# Editing a nanobody against an Actinomycetes beta-sandwich protein

The surface this nanobody covered was built mostly from beta strands, where backbone groups available for hydrogen bonding lay beside aromatic and aliphatic side chains. It belonged to an LtfC/p132/Gp6 beta-sandwich domain-containing protein from Actinomycetes.

Target sequence: MTDIRRPTPTGNLNLPTVGDFTVSYEFSDGSDFPSAAELYFLIGRASGPQTRWDFTINGGVATLKIESEAVAQVKPQTPFWLMLGDLSTSPSTELEILTGRVKKVNANG

Starting nanobody: QLQLVESGGGLVQAGGSMRLSCAASRNIIDYHMGWHRQAPGKQRELVAKIEGILLMYADSVKGRFTISRDNTKNTVYLQMNSLKVEDTAVYYCAAQDYRTLYEYWGQGTQVTVSS

In silico complex, binder last:
Amino acid sequence: MTDIRRPTPTGNLNLPTVGDFTVSYEFSDGSDFPSAAELYFLIGRASGPQTRWDFTINGGVATLKIESEAVAQVKPQTPFWLMLGDLSTSPSTELEILTGRVKKVNANG
Amino acid sequence: QLQLVESGGGLVQAGGSMRLSCAASRNIIDYHMGWHRQAPGKQRELVAKIEGILLMYADSVKGRFTISRDNTKNTVYLQMNSLKVEDTAVYYCAAQDYRTLYEYWGQGTQVTVSS
């Protein structure tokens, strides 16, 4: 199998137009997150102000809940990155997991 | 073009287990793969998704369903345990291209959970 280094996957960050945003992630291989790990969204153009939403990590599961007021402030088409950091190194190691743009969706969609 | 064909659906009693398969017509390594379902009279909803190295599950299926993939067989699975009547739906396999975000969908397979 010949595999050239793959670019960061692109996706949508689907935020509700009304209500809280919740999401949980696990690694596909079943691994726990590293003990000094961070998982967070960066939302906003890299050249400008960015909002950071941090996950709460428990073992192999990272969970995020953002209250509706903060969710509502994020505009459609805003760029985002899902970042995995390892704080055990100095400087810390950062990996882009997913990148793309915000999409506003109906509450049940 | 990517074609997706689901199999493994059918009738099962509540509390039982069932495994769905989704065969892709080509390599799936560069796709977000997922399962969605649509019950009668309801909107289609995400059940489970593989996004790169991360998995996500709908709250209603956490702990009961497991999504997995076998890249050597270009196949994605949904293992469904502790089935409830509320899990009755048509289950669809979906693939989303990592770069273009174009979505491909299978034809669906019916899962019916009887009490």
């Amino acid at each position: 199998m010949t595999d050239i280094r793959r670019p960061t996957p692109t996706g949508n960050l689907n935020l509700p137009t009304v209500g809280d945003f919740t999401v949980s992630y696990e690694f596909s291989d079943g691994s726990d997150f590293p003990s000094a790990a961070e998982l967070y969204f960066l939302i906003g153009r890299a050249s400008g102000p960015q909002t950071r939403w941090d996950f709460t990590i428990n073992g192999g599961v990272a969970t995020l809940k953002i209250e509706s007021e903060a969710v509502a402030q994020v505009k459609p088409q805003t760029p985002f990155w899902l970042m995995l950091g390892d704080l055990s190194t100095s400087p810390s190691t950062e990996l882009e997991i997913l990148t793309g743009r915000v999409k506003k969706v109906n509450a049940n969609g | 073009q990517l074609q997706l064909v689901e199999s493994g659906g059918g009738l099962v009693q509540a509390g039982g287990s069932m495994r769905l398969s989704c065969a892709a017509s080509r390599n799936i390594i560069d796709y977000h793969m997922g399962w969605h379902r649509q019950a009668p009279g309801k909107q289609r909803e995400l059940v489970a998704k593989i996004e790169g190295i991360l998995l996500m599950y709908a709250d209603s299926v956490k702990g009961r369903f497991t999504i997995s993939r076998d890249n050597t067989k270009n196949t994605v699975y949904l293992q469904m345990n502790s089935l409830k009547v509320e899990d009755t739906a048509v289950y669809y396999c979906a693939a989303q291209d990592y770069r273009t975000l174009y979505e491909y969908w299978g034809q669906g397979t019916q899962v019916t959970v009887s009490s």

All structures and binding effects here were computed, not measured in a laboratory. Numbering runs sequentially along each chain, without an antibody scheme. Each round edited the best design so far, called the reference.

## Round 1: Glycine in place of Asp30

Asp30, in the binder's CDR1 loop, formed a salt bridge with target Arg6. With glycine there, the model expected binding to fall. Gly30 had no stable partner, and losing the charge pair was the likely cost.

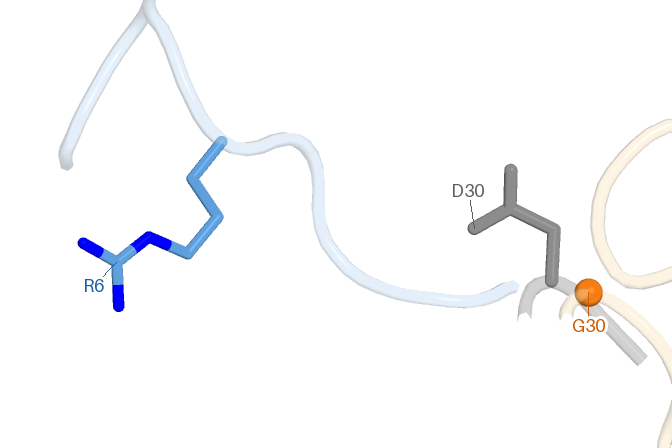
Glycine (orange) in place of Asp30 (gray), with target Arg6 (blue). Only one of the repeated predictions is pictured each time, with dashes for its possible hydrogen bonds; the text goes by what most predictions agree on, which may be fewer bonds.

## Round 2: Asparagine in place of His32

The binder's His32, also in CDR1, hydrogen-bonded to the backbone of target Thr10. Predicted binding with asparagine was sharply reduced. The model could not place the nanobody reliably, leaving no contacts to explain why.

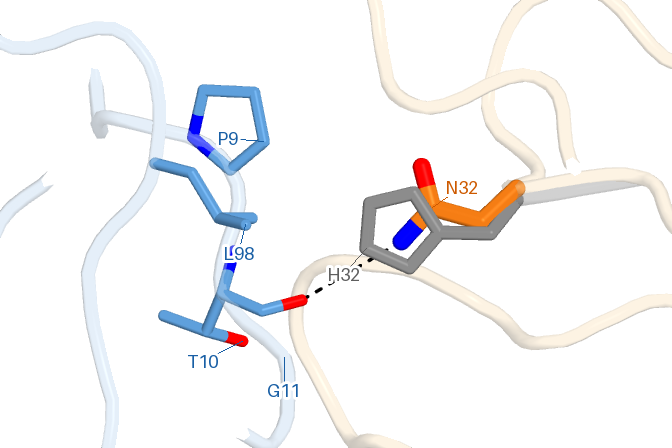
Asparagine in place of His32, near target Thr10 and Leu98.

## Round 3: Tyrosine in place of Asp30, valine in place of Leu54

Binder Asp30 paired with target Arg6, while Leu54 in CDR2 rested against target Tyr25, Phe27 and Ile97. Once both replacements were made, the modelled interaction was badly undermined. No trustworthy pose emerged, so the loss could have come from either change or both.

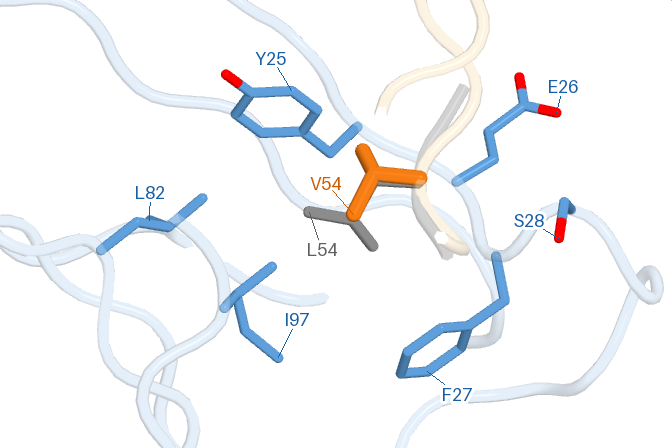
Valine in place of Leu54, laid onto the reference pose near target Tyr25, Phe27 and Ile97.

## Round 4: Tryptophan in place of Ile29, isoleucine in place of Tyr98

Ile29 in CDR1 leaned on target Arg6. Tyr98 in CDR3 touched target Pro9 and bonded through its backbone to target Thr10. The computed change in binding was a decrease.

Trp29 only grazed the arginine, and Ile98 kept just part of the hydrogen bonding and lost the proline contact. These losses probably outweighed gains elsewhere.

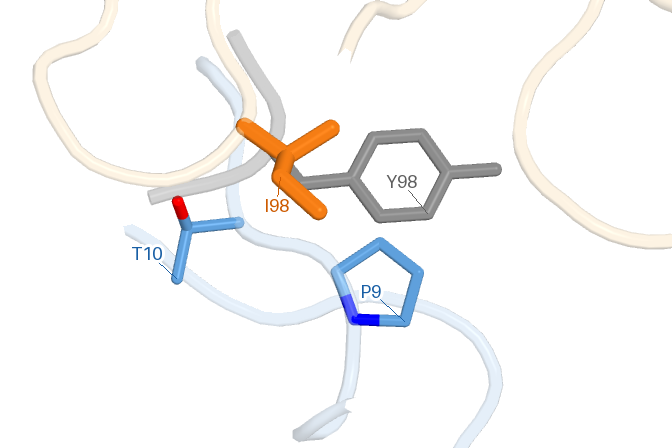
Isoleucine in place of Tyr98, beside target Pro9 and Thr10.

## Round 5: Leucine in place of Met56, glutamate in place of Gln96

Met56 in CDR2 lay against target Tyr25, and Gln96 in CDR3 scarcely reached target Asn12. With both replacements, the nanobody was predicted to bind better, and it became the reference.

Leu56 touched target Val23 as well as Tyr25. Glu96 hydrogen-bonded to the side chain and backbone of target Asn12, a natural role for a carboxylate, and binder Lys49 gained bonds to target Asn12 and Asn14. Either replacement could have driven the gain.

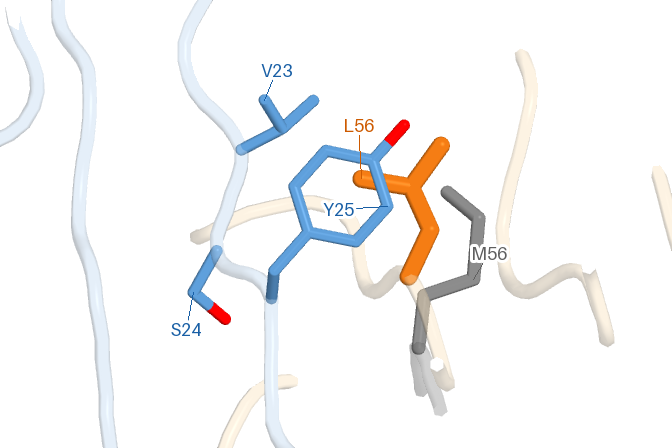
Leucine in place of Met56, beside target Val23 and Tyr25.

## Round 6: Lysine in place of Leu55

Leu55 in CDR2 paired backbones with target Glu26 and touched target Ser28. Following the replacement, the nanobody was expected to bind more weakly.

Lys55 kept those contacts and lay against the glutamate without forming a salt bridge. Binder Lys49 and Asp59 lost hydrogen bonds to the target, which may explain the decline.

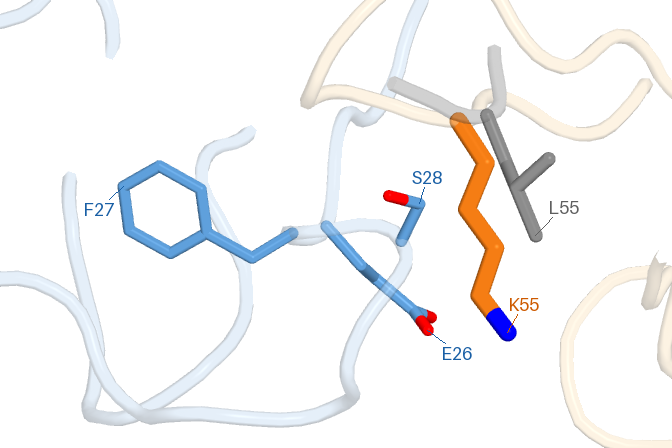
Lysine in place of Leu55, beside target Glu26 and Ser28.

## Round 7: Threonine in place of Tyr98

In this reference, binder Tyr98 held target Thr10 only through a backbone hydrogen bond. For threonine, the model expected binding to rise, and the replacement was kept.

Thr98 made the same bond, so the contacts did not explain the gain. The aromatic ring was apparently dispensable.

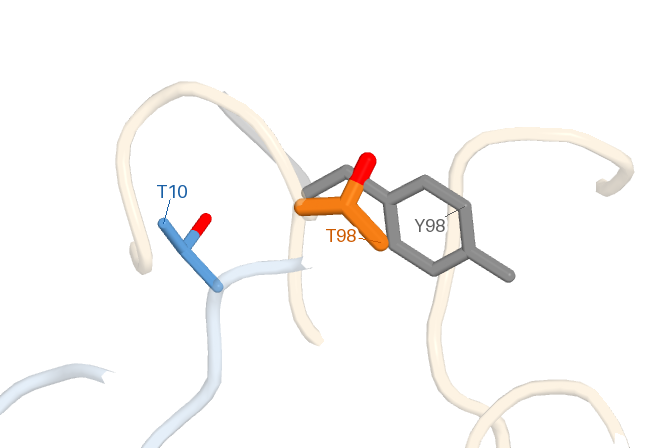
Threonine in place of Tyr98, beside target Thr10.

## Round 8: Lysine in place of Leu55, alongside Thr98

Binder Leu55 still met target Glu26 and Ser28 in the updated reference. Computed binding after this replacement was greatly reduced.

Lysine again kept the local contacts without a salt bridge, but the nanobody shifted, and its framework residue Gln43 lost contacts with target Thr17 and Val18. Leucine may have helped hold the wider interface in position.

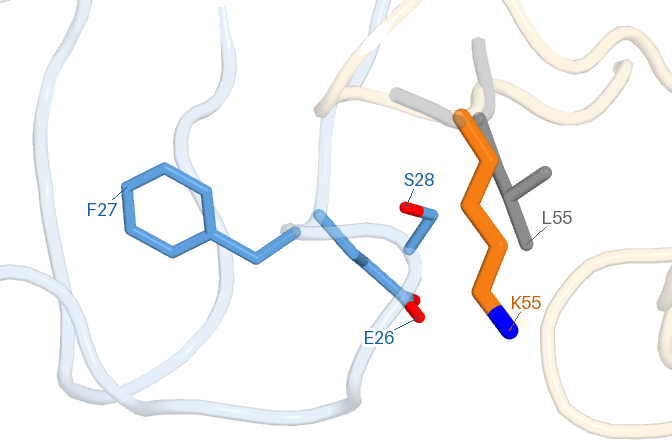
Lysine in place of Leu55, with target Glu26, Phe27 and Ser28.

## Round 9: Glutamate in place of Tyr57, glutamine in place of Arg99

Tyr57 in CDR2 paired backbones with target Ser24 and rested on target Glu26, while Arg99 in CDR3 had no regular partner. Once both were replaced, the predicted interaction was severely weakened.

The pose moved, and Gln99 merely brushed target Pro7 and Thr10. Glu57 sat close to target Glu26, making charge repulsion a plausible cause, although neither replacement was tested alone.

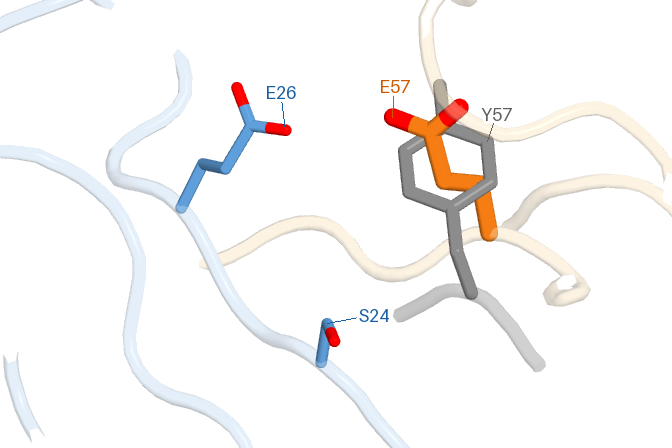
Glutamate in place of Tyr57, near target Ser24 and Glu26.

## Round 10: Alanine in place of Leu101

Leu101 in CDR3 covered target Thr10 and Gly11, and its backbone bonded to target Asn12. The modelled effect on binding was an increase, and alanine was carried forward.

Ala101 preserved all those contacts, while binder His32 gained packing against target Leu98 and the hydrogen bonds around target Thr10 rearranged. A smaller side chain may have let the loop settle more comfortably.

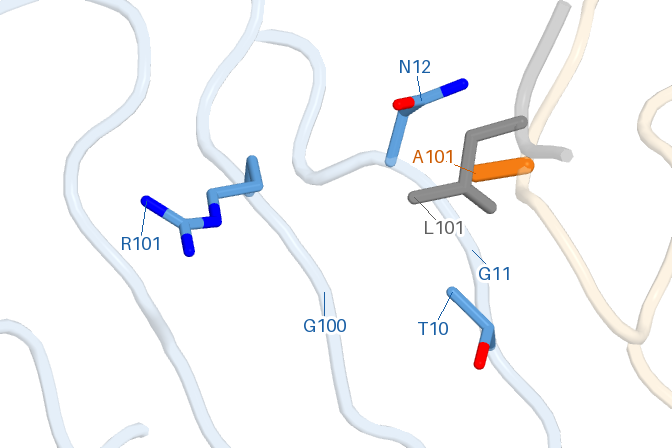
Alanine in place of Leu101, beside target Thr10, Gly11 and Asn12.

## Round 11: Phenylalanine in place of Leu54

Binder Leu54 now nestled against target Tyr25 and Phe27. With phenylalanine in place, the nanobody was predicted to bind worse.

The ring additionally reached target Phe33 and Ile97, but binder Lys49, Leu55 and Asp59 each gave up a contact. The extra bulk probably disturbed the fit elsewhere.

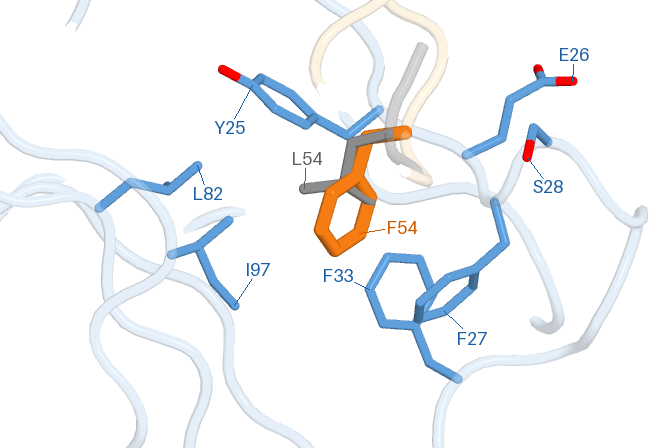
Phenylalanine in place of Leu54, among target Tyr25, Phe27, Phe33 and Ile97.

## Round 12: Serine in place of Glu96

Binder Glu96 hydrogen-bonded to both the backbone and side chain of target Asn12. Following the replacement, the nanobody bound far more weakly in the model.

Ser96 made no lasting contact, presumably being too short, and binder Lys49 also lost its bond to that asparagine.

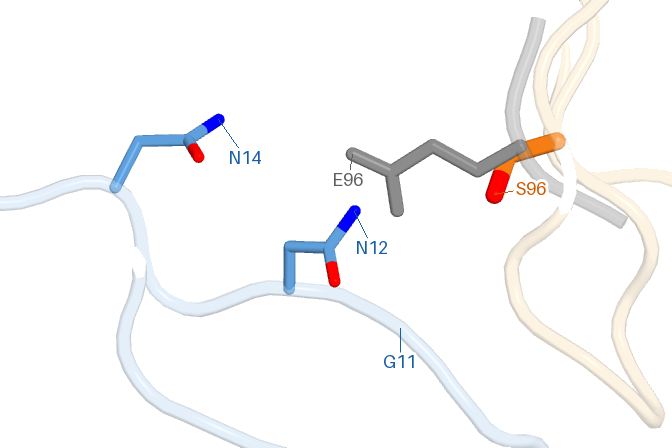
Serine in place of Glu96, near target Gly11, Asn12 and Asn14.

## Round 13: Phenylalanine in place of Glu51

Glu51 in CDR2 hydrogen-bonded to target Tyr25. For phenylalanine, the model expected binding to fall steeply.

Phe51 pressed against the tyrosine but could not replace the bond, and binder Leu54 lost contact with that same ring. The replacement seemingly removed a polar anchor and crowded a neighbor.

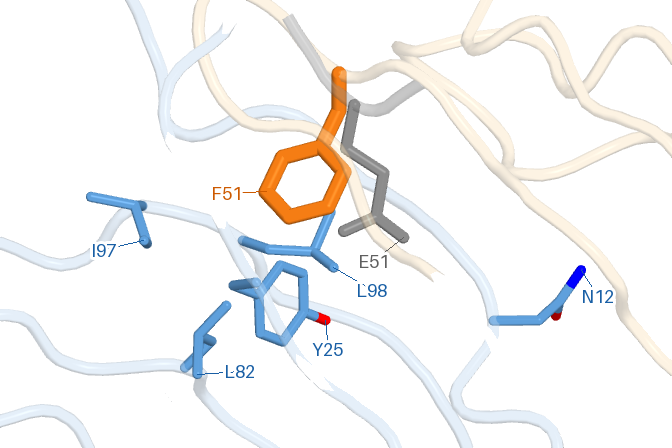
Phenylalanine in place of Glu51, near target Tyr25, Ile97 and Leu98.

## Round 14: Valine in place of His32

Binder His32 bonded to the backbone of target Thr10 and touched target Leu98. Predicted binding with valine was about unchanged, and the reference kept histidine.

Val32 only skimmed both partners, but new contacts from binder Glu51 and Thr98 may have compensated. Losing histidine's hydrogen bond was therefore unlikely to be the whole explanation for asparagine's result, though that came in an earlier design.

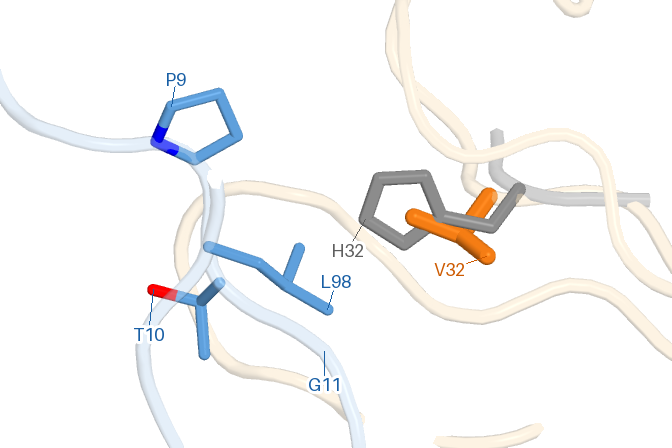
Valine in place of His32, near target Thr10 and Leu98.

## Round 15: Glutamine in place of Leu54

Binder Leu54 sat against the rings of target Tyr25 and Phe27. Once glutamine was introduced, the computed interaction was heavily undermined.

The model found no dependable pose. A polar amide was probably a poor match for this hydrophobic patch.

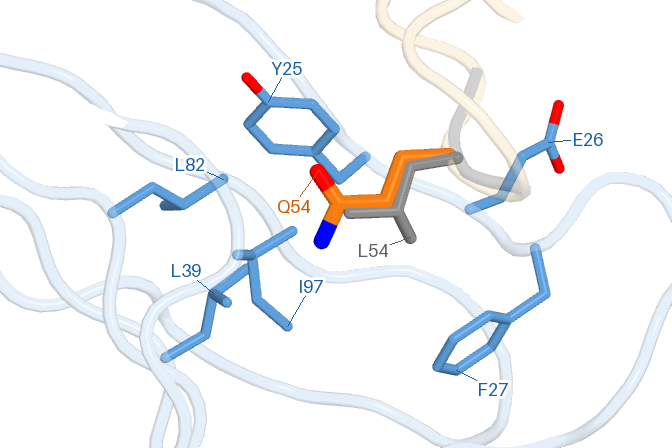
Glutamine in place of Leu54, laid onto the reference pose near target Tyr25 and Phe27.

## Round 16: Isoleucine in place of Leu54, asparagine in place of Glu103

Binder Leu54 touched the same aromatic pair, while Glu103 in CDR3 hydrogen-bonded to target Asn12 and lay against target Lys103. The predicted change in binding was a large decrease.

Ile54 kept both rings and added target Ile97, whereas Asn103 hardly reached either partner. Binder Lys49, Leu55 and Asp59 also lost contacts. The weakened polar network, isoleucine's different branching, or both could have been responsible.

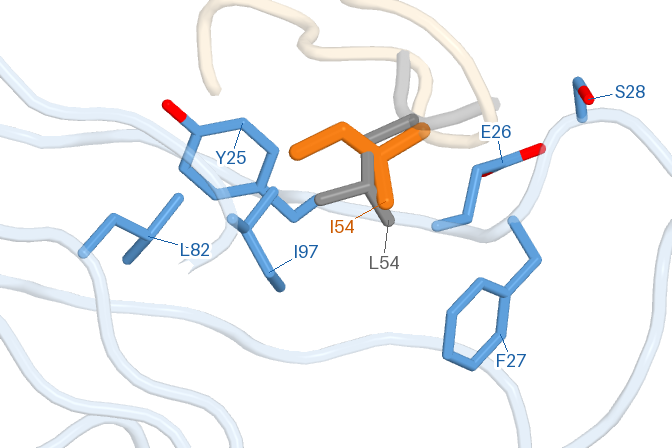
Isoleucine in place of Leu54, among target Tyr25, Phe27 and Ile97.

## The resulting design

The best design came from round 10 and carried Leu56, Glu96, Thr98 and Ala101. Its predicted binding was far better than that of the starting nanobody, and its interface was modelled with confidence.

Final sequence: QLQLVESGGGLVQAGGSMRLSCAASRNIIDYHMGWHRQAPGKQRELVAKIEGILLLYADSVKGRFTISRDNTKNTVYLQMNSLKVEDTAVYYCAAEDTRTAYEYWGQGTQVTVSS

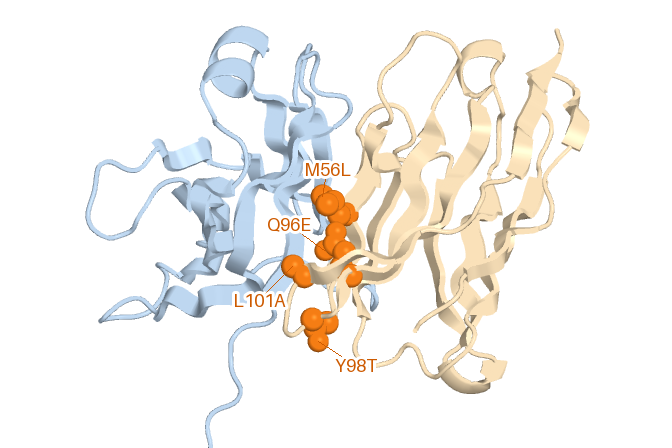
The final complex, with the target pale blue, the binder pale orange and side chains that differ from the start as orange spheres.

## What this target wants from a binder

The predictions favored backbone pairing along target residues 22 to 28, supplied by binder Ile53, Leu55, Tyr57 and Asp59. Beside that stretch, they favored a hydrogen-bonding glutamate at binder position 51 and a medium-sized hydrophobic side chain, leucine, at 54 against target Tyr25 and Phe27. Leucine also suited binder position 55, and apparently 56, though that was never tested alone.

Along target Thr10 to Asn12, the model preferred a glutamate long enough to reach the asparagine from binder position 96, accompanied by binder Lys49 and Glu103. Small side chains did well at binder positions 98 and 101, where the backbone made the hydrogen bonds. Binder position 32 accepted histidine or valine.

On the binder, the predictions argued against asparagine at 32, phenylalanine at 51 or 54, glutamine at 54, lysine at 55, serine at 96 and, in the starting design, glycine at 30. Less certainly, they disfavored a negative charge facing target Glu26. Extra local contacts were a poor guide when hydrogen bonds elsewhere gave way.